Binder variants against Methyltransferase type 12

The target was Methyltransferase type 12, modelled with this sequence: MIPDLVLPTCSAVTQERTYWRDRWKAQRLALLESRKSEDNSFWNDKKGIKKHFIGDLNEWREQAETRINGMGIKNGSRVLEIGAGTGVLSVPLAARGCEVIAVEPSPLMGEALTEYQRGQKTREITLIPKRWEDVTREDLGEPYDAVIASYSLMVADIGEAVLKMQHACRGTTHIFWFLTQPLWAQVNAGVWKEIHGTAFYGEPTADCLWQVLYEMGIYAHLSVEGGCNPAYYPSIEEAVTEFHDRMNCTTAEQDAILRTYFARTLAKSEKGYFLNGRALGAHIWWAAVDQ

The starting design was a helical minibinder of 78 residues: QSEEDKIFLAAIRFLMLANDKGMTGEDMRNLLANEASDEEDEDEDEDEKEIRELRKKMRKYMKKHGKSADDFFKEMFM

Predicted complex (target, then binder):
């Protein structure tokens, strides 16, 4: 059965200006509710720091350079990065002589960024230790040649977040975000109901973000970014250990459900087991002059 | 928590500098386990001086918390 559709007329009926931003908020809140309580963010921060600095730093630098070049940011630009994390983008930008203002609410992530910066002989990076929602106009100062949010807009009110970004920008604004659900969310979607008895809701995705921009009168470019490299696990048990924490498992019975799920779903290679799925990102961007 | 975070970051910085100097994991473990001198060497470059200072900080933490060099290494880097 095809449902009845109500089509807007060209002159009398328009989309509500907040329809897509309300949908983003609803999806974000549903995701948070389905996860019940957040795992200790301190633990996640340490995992991210280890992943960056104990891993292949040259590989991280090459990926950052590719992304920076793709944004077309000129050396010496004044750049705002929202959710700078360990400085994967901020530090290479500063090494190019950019004036970088980095917004990062996590003290541990900010300290890791500072340590990374020291080793790279960069221009000094200014840290704003606040959530984006809490950053003021006084904090930001003069407008920026580039405003960047790379997988960092974990906010319920995306419309307000974007307005603040647009106000701060005199050049180009760049958002990197999930176009399809990330692999961890695909795992959760596949097994959450069996483990917890409730529905799981994923991230709001870049198609929704683009529609939010559209209804705000921002006509952005969107480029599809290819899938990520899979994470490899030496054994199914190491995948269970990771998702035990990620899914808030508390019992041996829940771990057994995960184990059975991964025995069925993980692909095997000579490098170990990996998540057999495809996750795509989007690079959404626009120039202030075109708006 | 704050002390643990600071020593974790010191350990990460130590790993980065030691790798740049061509130290192996065994070299790093031996440096952390060695009870010998923390004395300055007038021929040290800036990175070597920082490695020595980081070593002092990490060894102080290990003594305070009763941790062996092997336990500390596993905790921070594994």
């Amino acid at each position: 059965m095809i449902p009845d559709l109500v089509l807007p007329t060209c002159s009398a009926v328009t989309q509500e200006r907040t329809y897509w931003r309300d949908r983003w908020k609803a999806q974000r809140l549903a995701l948070l509710e389905s996860r019940k309580s957040e795992d200790n963010s301190f633990w996640n921060d340490k995992k991210g720091i280890k992943k960056h600095f104990i891993g292949d730093l040259n590989e991280w630098r090459e990926q950052a350079e590719t992304r920076i070049n793709g944004m077309g940011i000129k050396n010496g630009s004044r750049v705002l990065e929202i959710g700078a994390g360990t400085g994967v983008l901020s530090v290479p930008l500063a090494a190019r002589g950019c004036e970088v203002i980095a917004v990062e609410p996590s003290p541990l992530m900010g300290e890791a960024l500072t340590e990374y910066q020291r080793g790279q002989k960069t221009r000094e990076i200014t840290l704003i230790p606040k959530r984006w929602e809490d950053v003021t106009r006084e904090d930001l100062g003069e407008p920026y040649d580039a405003v960047i949010a790379s997988y960092s807009l974990m906010v319920a009110d995306i419309g307000e977040a974007v307005l603040k970004m647009q106000h701060a920008c005199r050049g180009t604004t760049h958002i990197f975000w999930f176009l399809t659900q990330p692999l961890w969310a695909q795992v959760n979607a596949g097994v959450w109901k069996e483990i917890h008895g409730t529905a799981f809701y994923g991230e709001p995705t870049a198609d929704c973000l683009w529609q939010v921009l559209y209804e705000m009168g921002i006509y952005a470019h969107l480029s599809v970014e290819g899938g990520c490299n899979p994470a490899y696990y030496p054994s199914i048990e190491e995948a269970v250990t990771e998702f035990h924490d990620r899914m808030n498992c508390t019992t041996a019975e829940q771990d057994a459900i995960l184990r059975t799920y991964f025995a069925r779903t993980l692909a095997k290679s000579e490098k170990g087991y990996f998540l057999n799925g495809r996750a795509l990102g989007a690079h959404i961007w626009w120039a202030a002059v075109d708006q | 928590q704050s002390e643990e975070d600071k020593i974790f970051l010191a350990a990460i910085r130590f790993l980065m500098l030691a790798n740049d100097k061509g130290m192996t994991g065994e070299d790093m473990r031996n440096l952390l386990a060695n009870e010998a001198s923390d004395e300055e060497d007038e021929d040290e470059d800036e990175d070597e001086k920082e490695i020595r200072e980081l070593r002092k900080k990490m060894r102080k933490y290990m003594k305070k918390h009763g941790k062996s060099a092997d336990d500390f290494f596993k905790e921070m880097f594994m």

The site on the target was mostly helical. Ile49, Phe53, Leu57 and the loop residue Ile54 offered a nonpolar surface, which continued through Leu108, Ala112 and Tyr116. Among the charged residues around it were Lys46, Lys50, Arg61, Glu111, Glu115 and Arg118. All structures and binding outcomes described here came from a model that predicts structure, and none was measured.

The binder met this site mainly through its first helix, from Asp5 to Met16, with further contacts from Glu50 in the third helix and Phe77 in the fourth. Each variant was made from the best design so far, called the template, and was compared with it. The starting design served as the template at the outset.

The first variant, E50H, put histidine in place of the binder's Glu50, which had formed a salt bridge with the target's Arg118. Predicted affinity was about the same, and the template was kept. His50 made no lasting contact with the target, while the binder's Arg13 gained a salt bridge with the target's Glu115. One ion pair may have made up for the other, or the original may have been worth little, as is common for charges exposed to water.

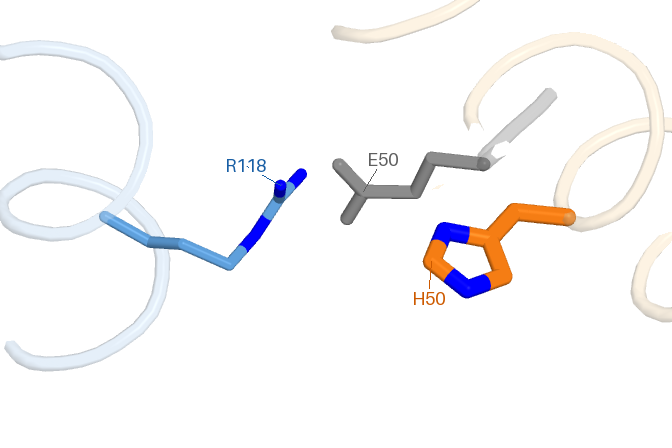
The E50H edit is shown with the target's Arg118, with the old side chain in gray, the new one in orange and the target residue in blue. Dashes in these pictures mark polar contacts in a single prediction; the discussion ignores those that don't recur across predictions.

In L15I, the binder's Leu15, which lay in the first helix against the target's Ile54, became isoleucine. The predicted effect was neutral, and the edit was not carried forward. Ile15 only grazed the target's Phe53 and Ile54, and the binder's Arg13 came to rest against Arg118. Moving the branch of a side chain without adding bulk apparently offered this nonpolar patch nothing new.

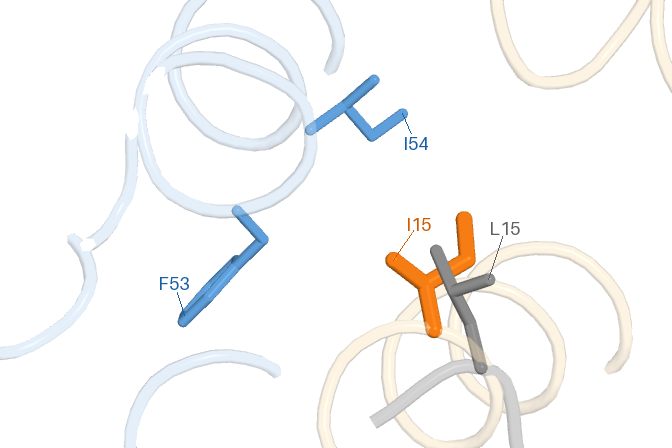
The L15I edit is shown beside the target's Phe53 and Ile54.

The reverse exchange, I12L, was made a turn earlier in the same helix, where Ile12 sat among the target's Ile49, Phe53 and Ile54. By the model, this variant was about as likely to bind as the template, which stayed in place. Leu12 kept Ile49 and Phe53 but traded Ile54 for Ala112, which the binder's Leu9 no longer touched. The binder's Arg13 also settled against Glu115 and Arg118, forming a salt bridge with the former. The nonpolar contacts seemed to have been redistributed with no net gain.

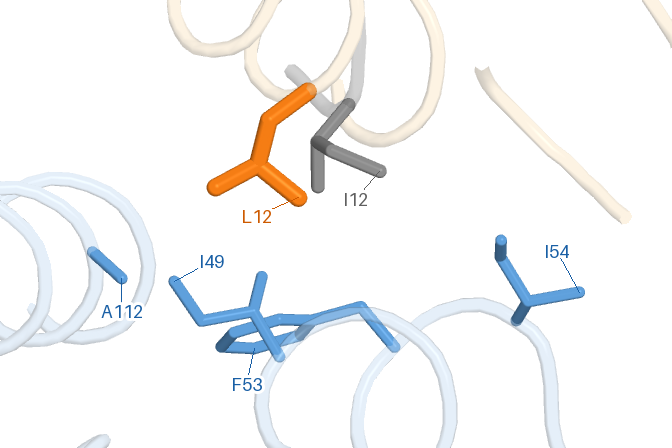
The I12L edit appears with the target's Ile49, Phe53, Ile54 and Ala112.

F8S placed a serine in the first helix where the ring of Phe8 had lain against the target's Lys46, Ile49 and Lys50. The variant was expected to be a far weaker binder and was set aside. The model could not place it on the target with confidence, so there were no new contacts to read. Lysine has a long hydrocarbon stem beneath its charge, and the ring had probably covered those stems together with Ile49, something a small polar serine could not do.

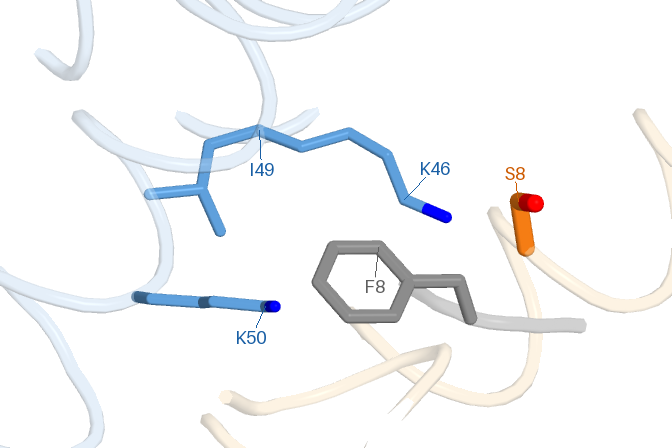
The target's Lys46, Ile49 and Lys50 are drawn around the F8S edit.

Near the start of that helix, the binder's Asp5 touched the target's Phe42 and Leu108 and formed a salt bridge with Lys46. D5F replaced it with phenylalanine. The predicted effect was negative, and the template was unchanged. No reliable bound arrangement emerged. Although the position had nonpolar neighbours, the ring may have been too bulky for the space, and it could not pair with the lysine's charge. This variant alone could not separate those explanations.

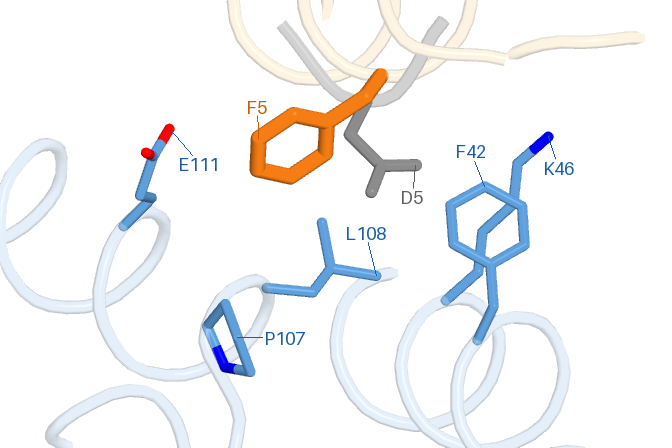
The D5F edit is shown with the target's Phe42, Lys46, Pro107, Leu108 and Glu111.

E75V changed the binder's Glu75, a fourth-helix residue that only brushed the target's Lys50, to valine. Predicted affinity was much lower, and the edit was dropped. The complex was too uncertain to interpret, and so faint an original contact did not explain so large a loss. One possibility was an effect on the binder's own fold, since valine branches close to the backbone and suits a helix less well than glutamate.

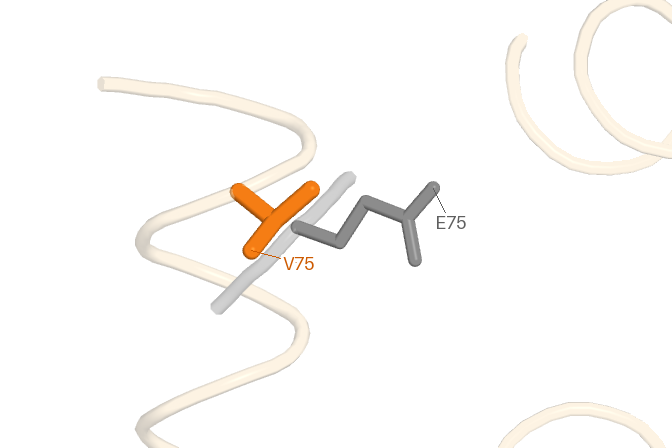
The E75V edit is shown with no target residue near enough to be drawn.

With E50V, a small nonpolar side chain replaced the third-helix glutamate that paired with the target's Arg118. The model found binding about equally likely, so the template stood. Val50 had no consistent partner on the target, and the binder's Arg13 again formed a salt bridge with Glu115. As with histidine, the pairing with Arg118 appeared dispensable.

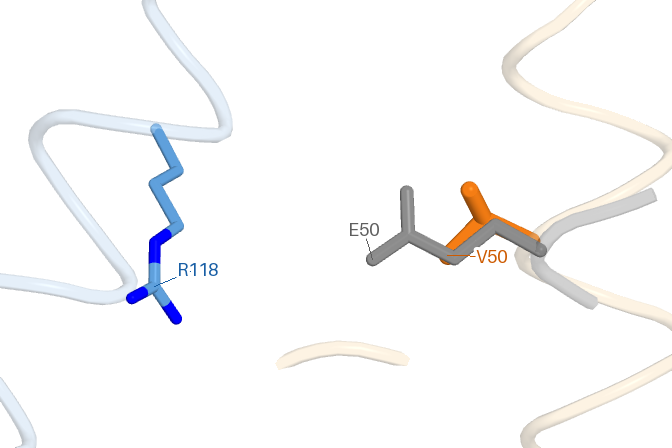
The E50V edit appears alongside the target's Arg118.

R13E reversed the charge of the binder's Arg13, which sat in the first helix close to the similarly positive Arg118 of the target. Predicted affinity hardly moved, and the edit was not kept. Glu13 lay against the target's Glu115, now bringing negative charges together. Because the target presented both signs of charge here, the reversal had probably exchanged one repulsion for another.

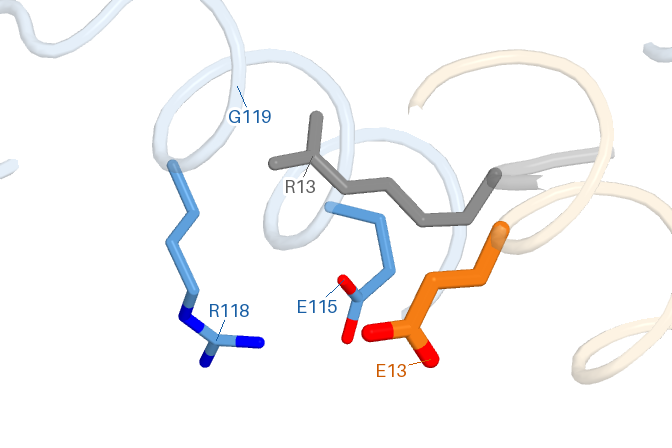
The R13E edit is shown with the target's Glu115, Arg118 and Gly119.

E50R reversed a charge in the other direction, putting arginine where the binder's Glu50 had bridged to the target's Arg118. The variant was expected to bind about as strongly as the template and did not replace it. Arg50 stood near the like charge of Arg118, while the binder's Arg13 leaned on Glu115 and formed a salt bridge with it. That pairing may have offset the repulsion, or water may have screened charges on such flexible side chains.

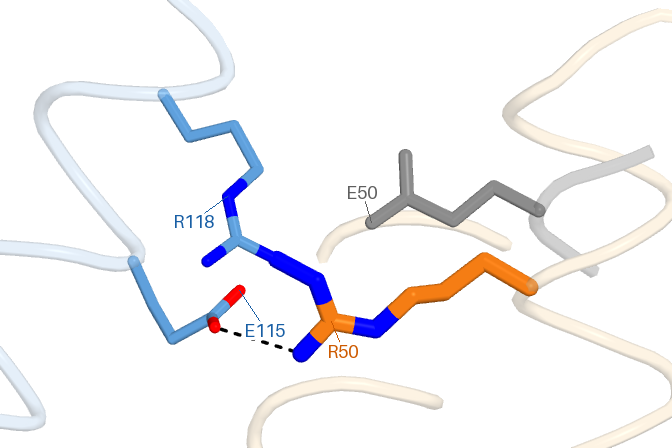
The target's Glu115 and Arg118 are drawn with the E50R edit.

In F8V, valine took the place of the first-helix ring that covered the target's Lys46, Ile49 and Lys50. By the model, this variant was less likely to bind, and Phe8 was retained. The prediction gave no trustworthy placement for the binder. The loss was smaller than with serine, which suggested that nonpolar character helped at this position but that valine lacked the reach and broad face of phenylalanine.

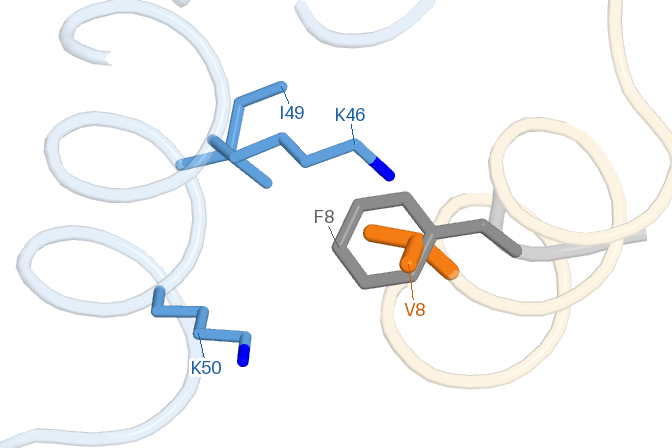
The F8V edit is shown beside the target's Lys46, Ile49 and Lys50.

E4I introduced isoleucine at the binder's Glu4, a first-helix residue with no persistent contact with the target. The predicted effect was negligible, and the template remained. Ile4 made only glancing contact with the target's Phe42. The position probably lay too far toward the edge of the site for a nonpolar side chain to bury much surface.

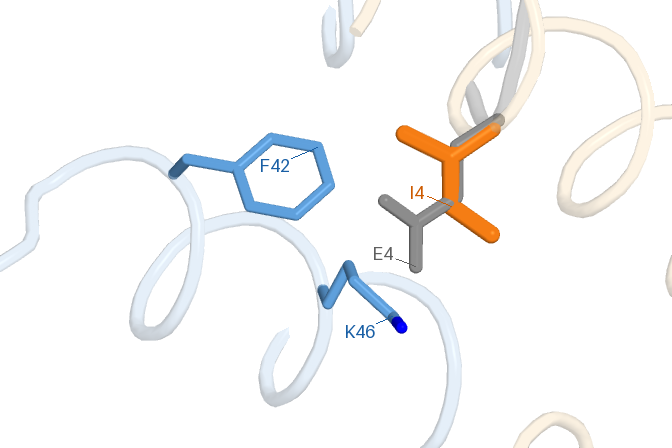
The E4I edit appears with the target's Phe42 and Lys46.

L15Y substituted tyrosine for the first-helix leucine that rested on the target's Ile54. Predicted affinity was much higher, and this variant became the template. Tyr15 kept the contact with Ile54 and also lay against the target's Phe53. Its large, flat ring probably covered a nonpolar patch that leucine had only partly reached and isoleucine had merely skimmed.

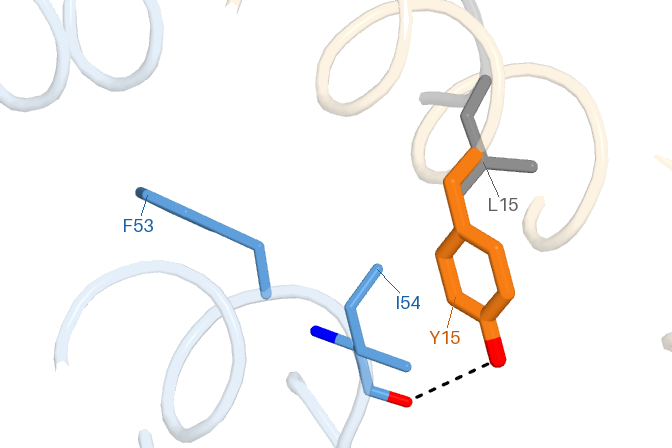
The L15Y edit is shown beside the target's Phe53 and Ile54.

On the template carrying Tyr15, E50S exchanged the binder's Glu50, still paired with the target's Arg118, for serine. Expected binding strength was essentially unchanged, and the edit was left behind. Ser50 held no regular contact with the target. Elsewhere, the binder's Arg13 paired with Glu115, and its Asp5 formed a salt bridge with Lys46 while losing touch with Phe42. Histidine, valine, arginine and serine had all been tolerated at position 50, each time with Arg13 bridging to Glu115, so the original ion pair seemed either minor or easily compensated.

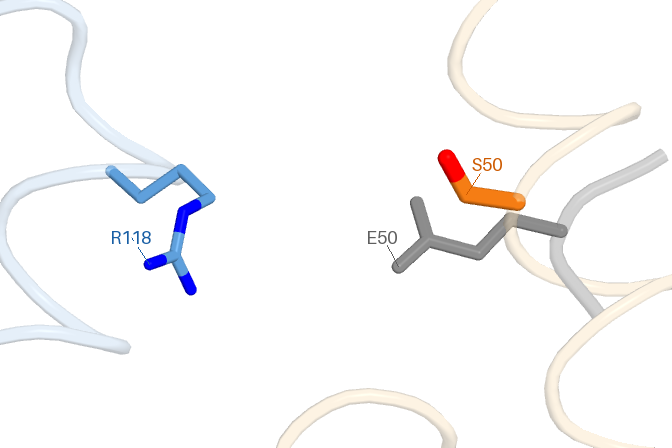
The target's Arg118 is drawn with the E50S edit.

M16I put isoleucine at the binder's Met16, which lay next to Tyr15 in the first helix and touched the target's Phe53. The variant was expected to be a stronger binder, and it became the template, now carrying L15Y/M16I. Ile16 retained Phe53 and added the target's Leu57 and Tyr116. The binder's Arg13 moved against Glu115 and hydrogen bonded to its backbone, while Asp5 gained the salt bridge with Lys46 and lost its contact with Phe42. A branched, less flexible side chain probably fitted this nonpolar recess better than methionine, though the accompanying polar contacts may also have contributed.

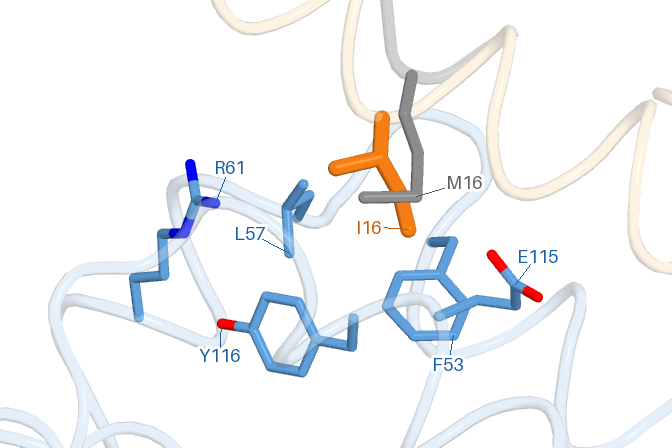
The M16I edit is shown with the target's Phe53, Leu57, Arg61, Glu115 and Tyr116.

F77I replaced the binder's Phe77, which reached from the fourth helix to the target's Ile54, with isoleucine. The predicted effect was negative, so the template kept its phenylalanine. Ile77 still touched Ile54. Along the first helix, Glu4 paired with the target's Lys46, Asn19 met Leu57, Asp5 shifted from Leu108 to Phe42, and Arg13 no longer lay against Glu115. These mixed changes did not clearly explain the loss. The larger ring may have covered Ile54 more fully or helped hold the binder's helices in position.

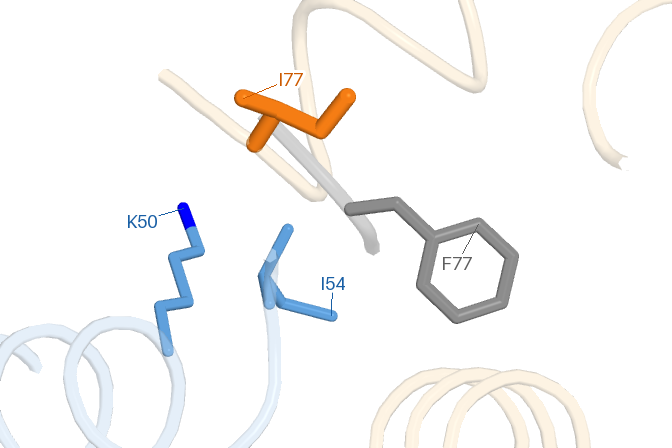
The F77I edit appears with the target's Lys50 and Ile54.

M78R placed arginine at the binder's C-terminus, where the loop residue Met78 lightly touched the target's Lys50. Predicted affinity stayed about level, and the edit was not adopted. Arg78 had the same marginal contact with Lys50. A loosely held terminal side chain could presumably keep its charge in water, away from the lysine's.

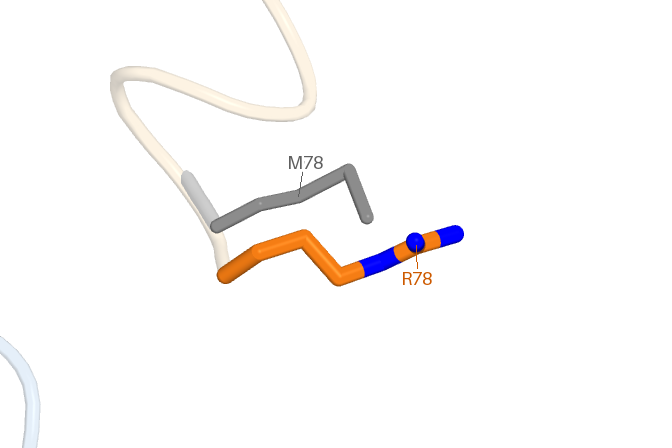
The M78R edit is shown without target residues, as none lay close enough to draw.

The best design overall was L15Y/M16I, expected to be a far stronger binder than the starting design, with this sequence: QSEEDKIFLAAIRFYILANDKGMTGEDMRNLLANEASDEEDEDEDEDEKEIRELRKKMRKYMKKHGKSADDFFKEMFM

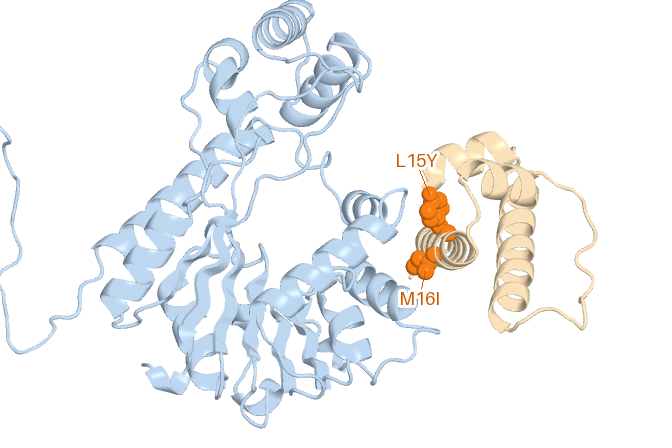
The whole final complex is shown with the target in pale blue, the binder in pale orange and the side chains changed by L15Y/M16I as orange spheres.

The interface of this design was predicted with confidence, and the binder's first helix carried most of it. Phe8 lay on the target's Lys46, Ile49 and Lys50, and Leu9 on Leu108, Glu111 and Ala112, while Ile12, Tyr15 and Ile16 gathered around the target's Phe53. Polar contacts bordered this core. Salt bridges joined the binder's Asp5, Asp20 and Glu50 to Lys46, Arg61 and Arg118, respectively. The binder's Gln1 hydrogen bonded to Glu111, its Asn19 to Asn58 and the backbone of its Glu75 to Lys50. Tyr15 also hydrogen bonded to the target's backbone at Gly55, as did Arg13 at Glu115 and Arg118.

For this target, the predictions favored a helix with a well-fitted nonpolar face: aromatic rings at binder positions 8 and 15, isoleucine or leucine at 12, and isoleucine over methionine at 16, supported by phenylalanine at 77. They disfavored smaller side chains at 8 or 77, phenylalanine in place of Asp5, and valine in place of Glu75. The edits tried at positions 4, 13, 50 and 78 altered charge with little predicted consequence. The modelled gains came instead from side chains shaped to cover the target's Phe53 and its neighbours Ile54, Leu57 and Tyr116.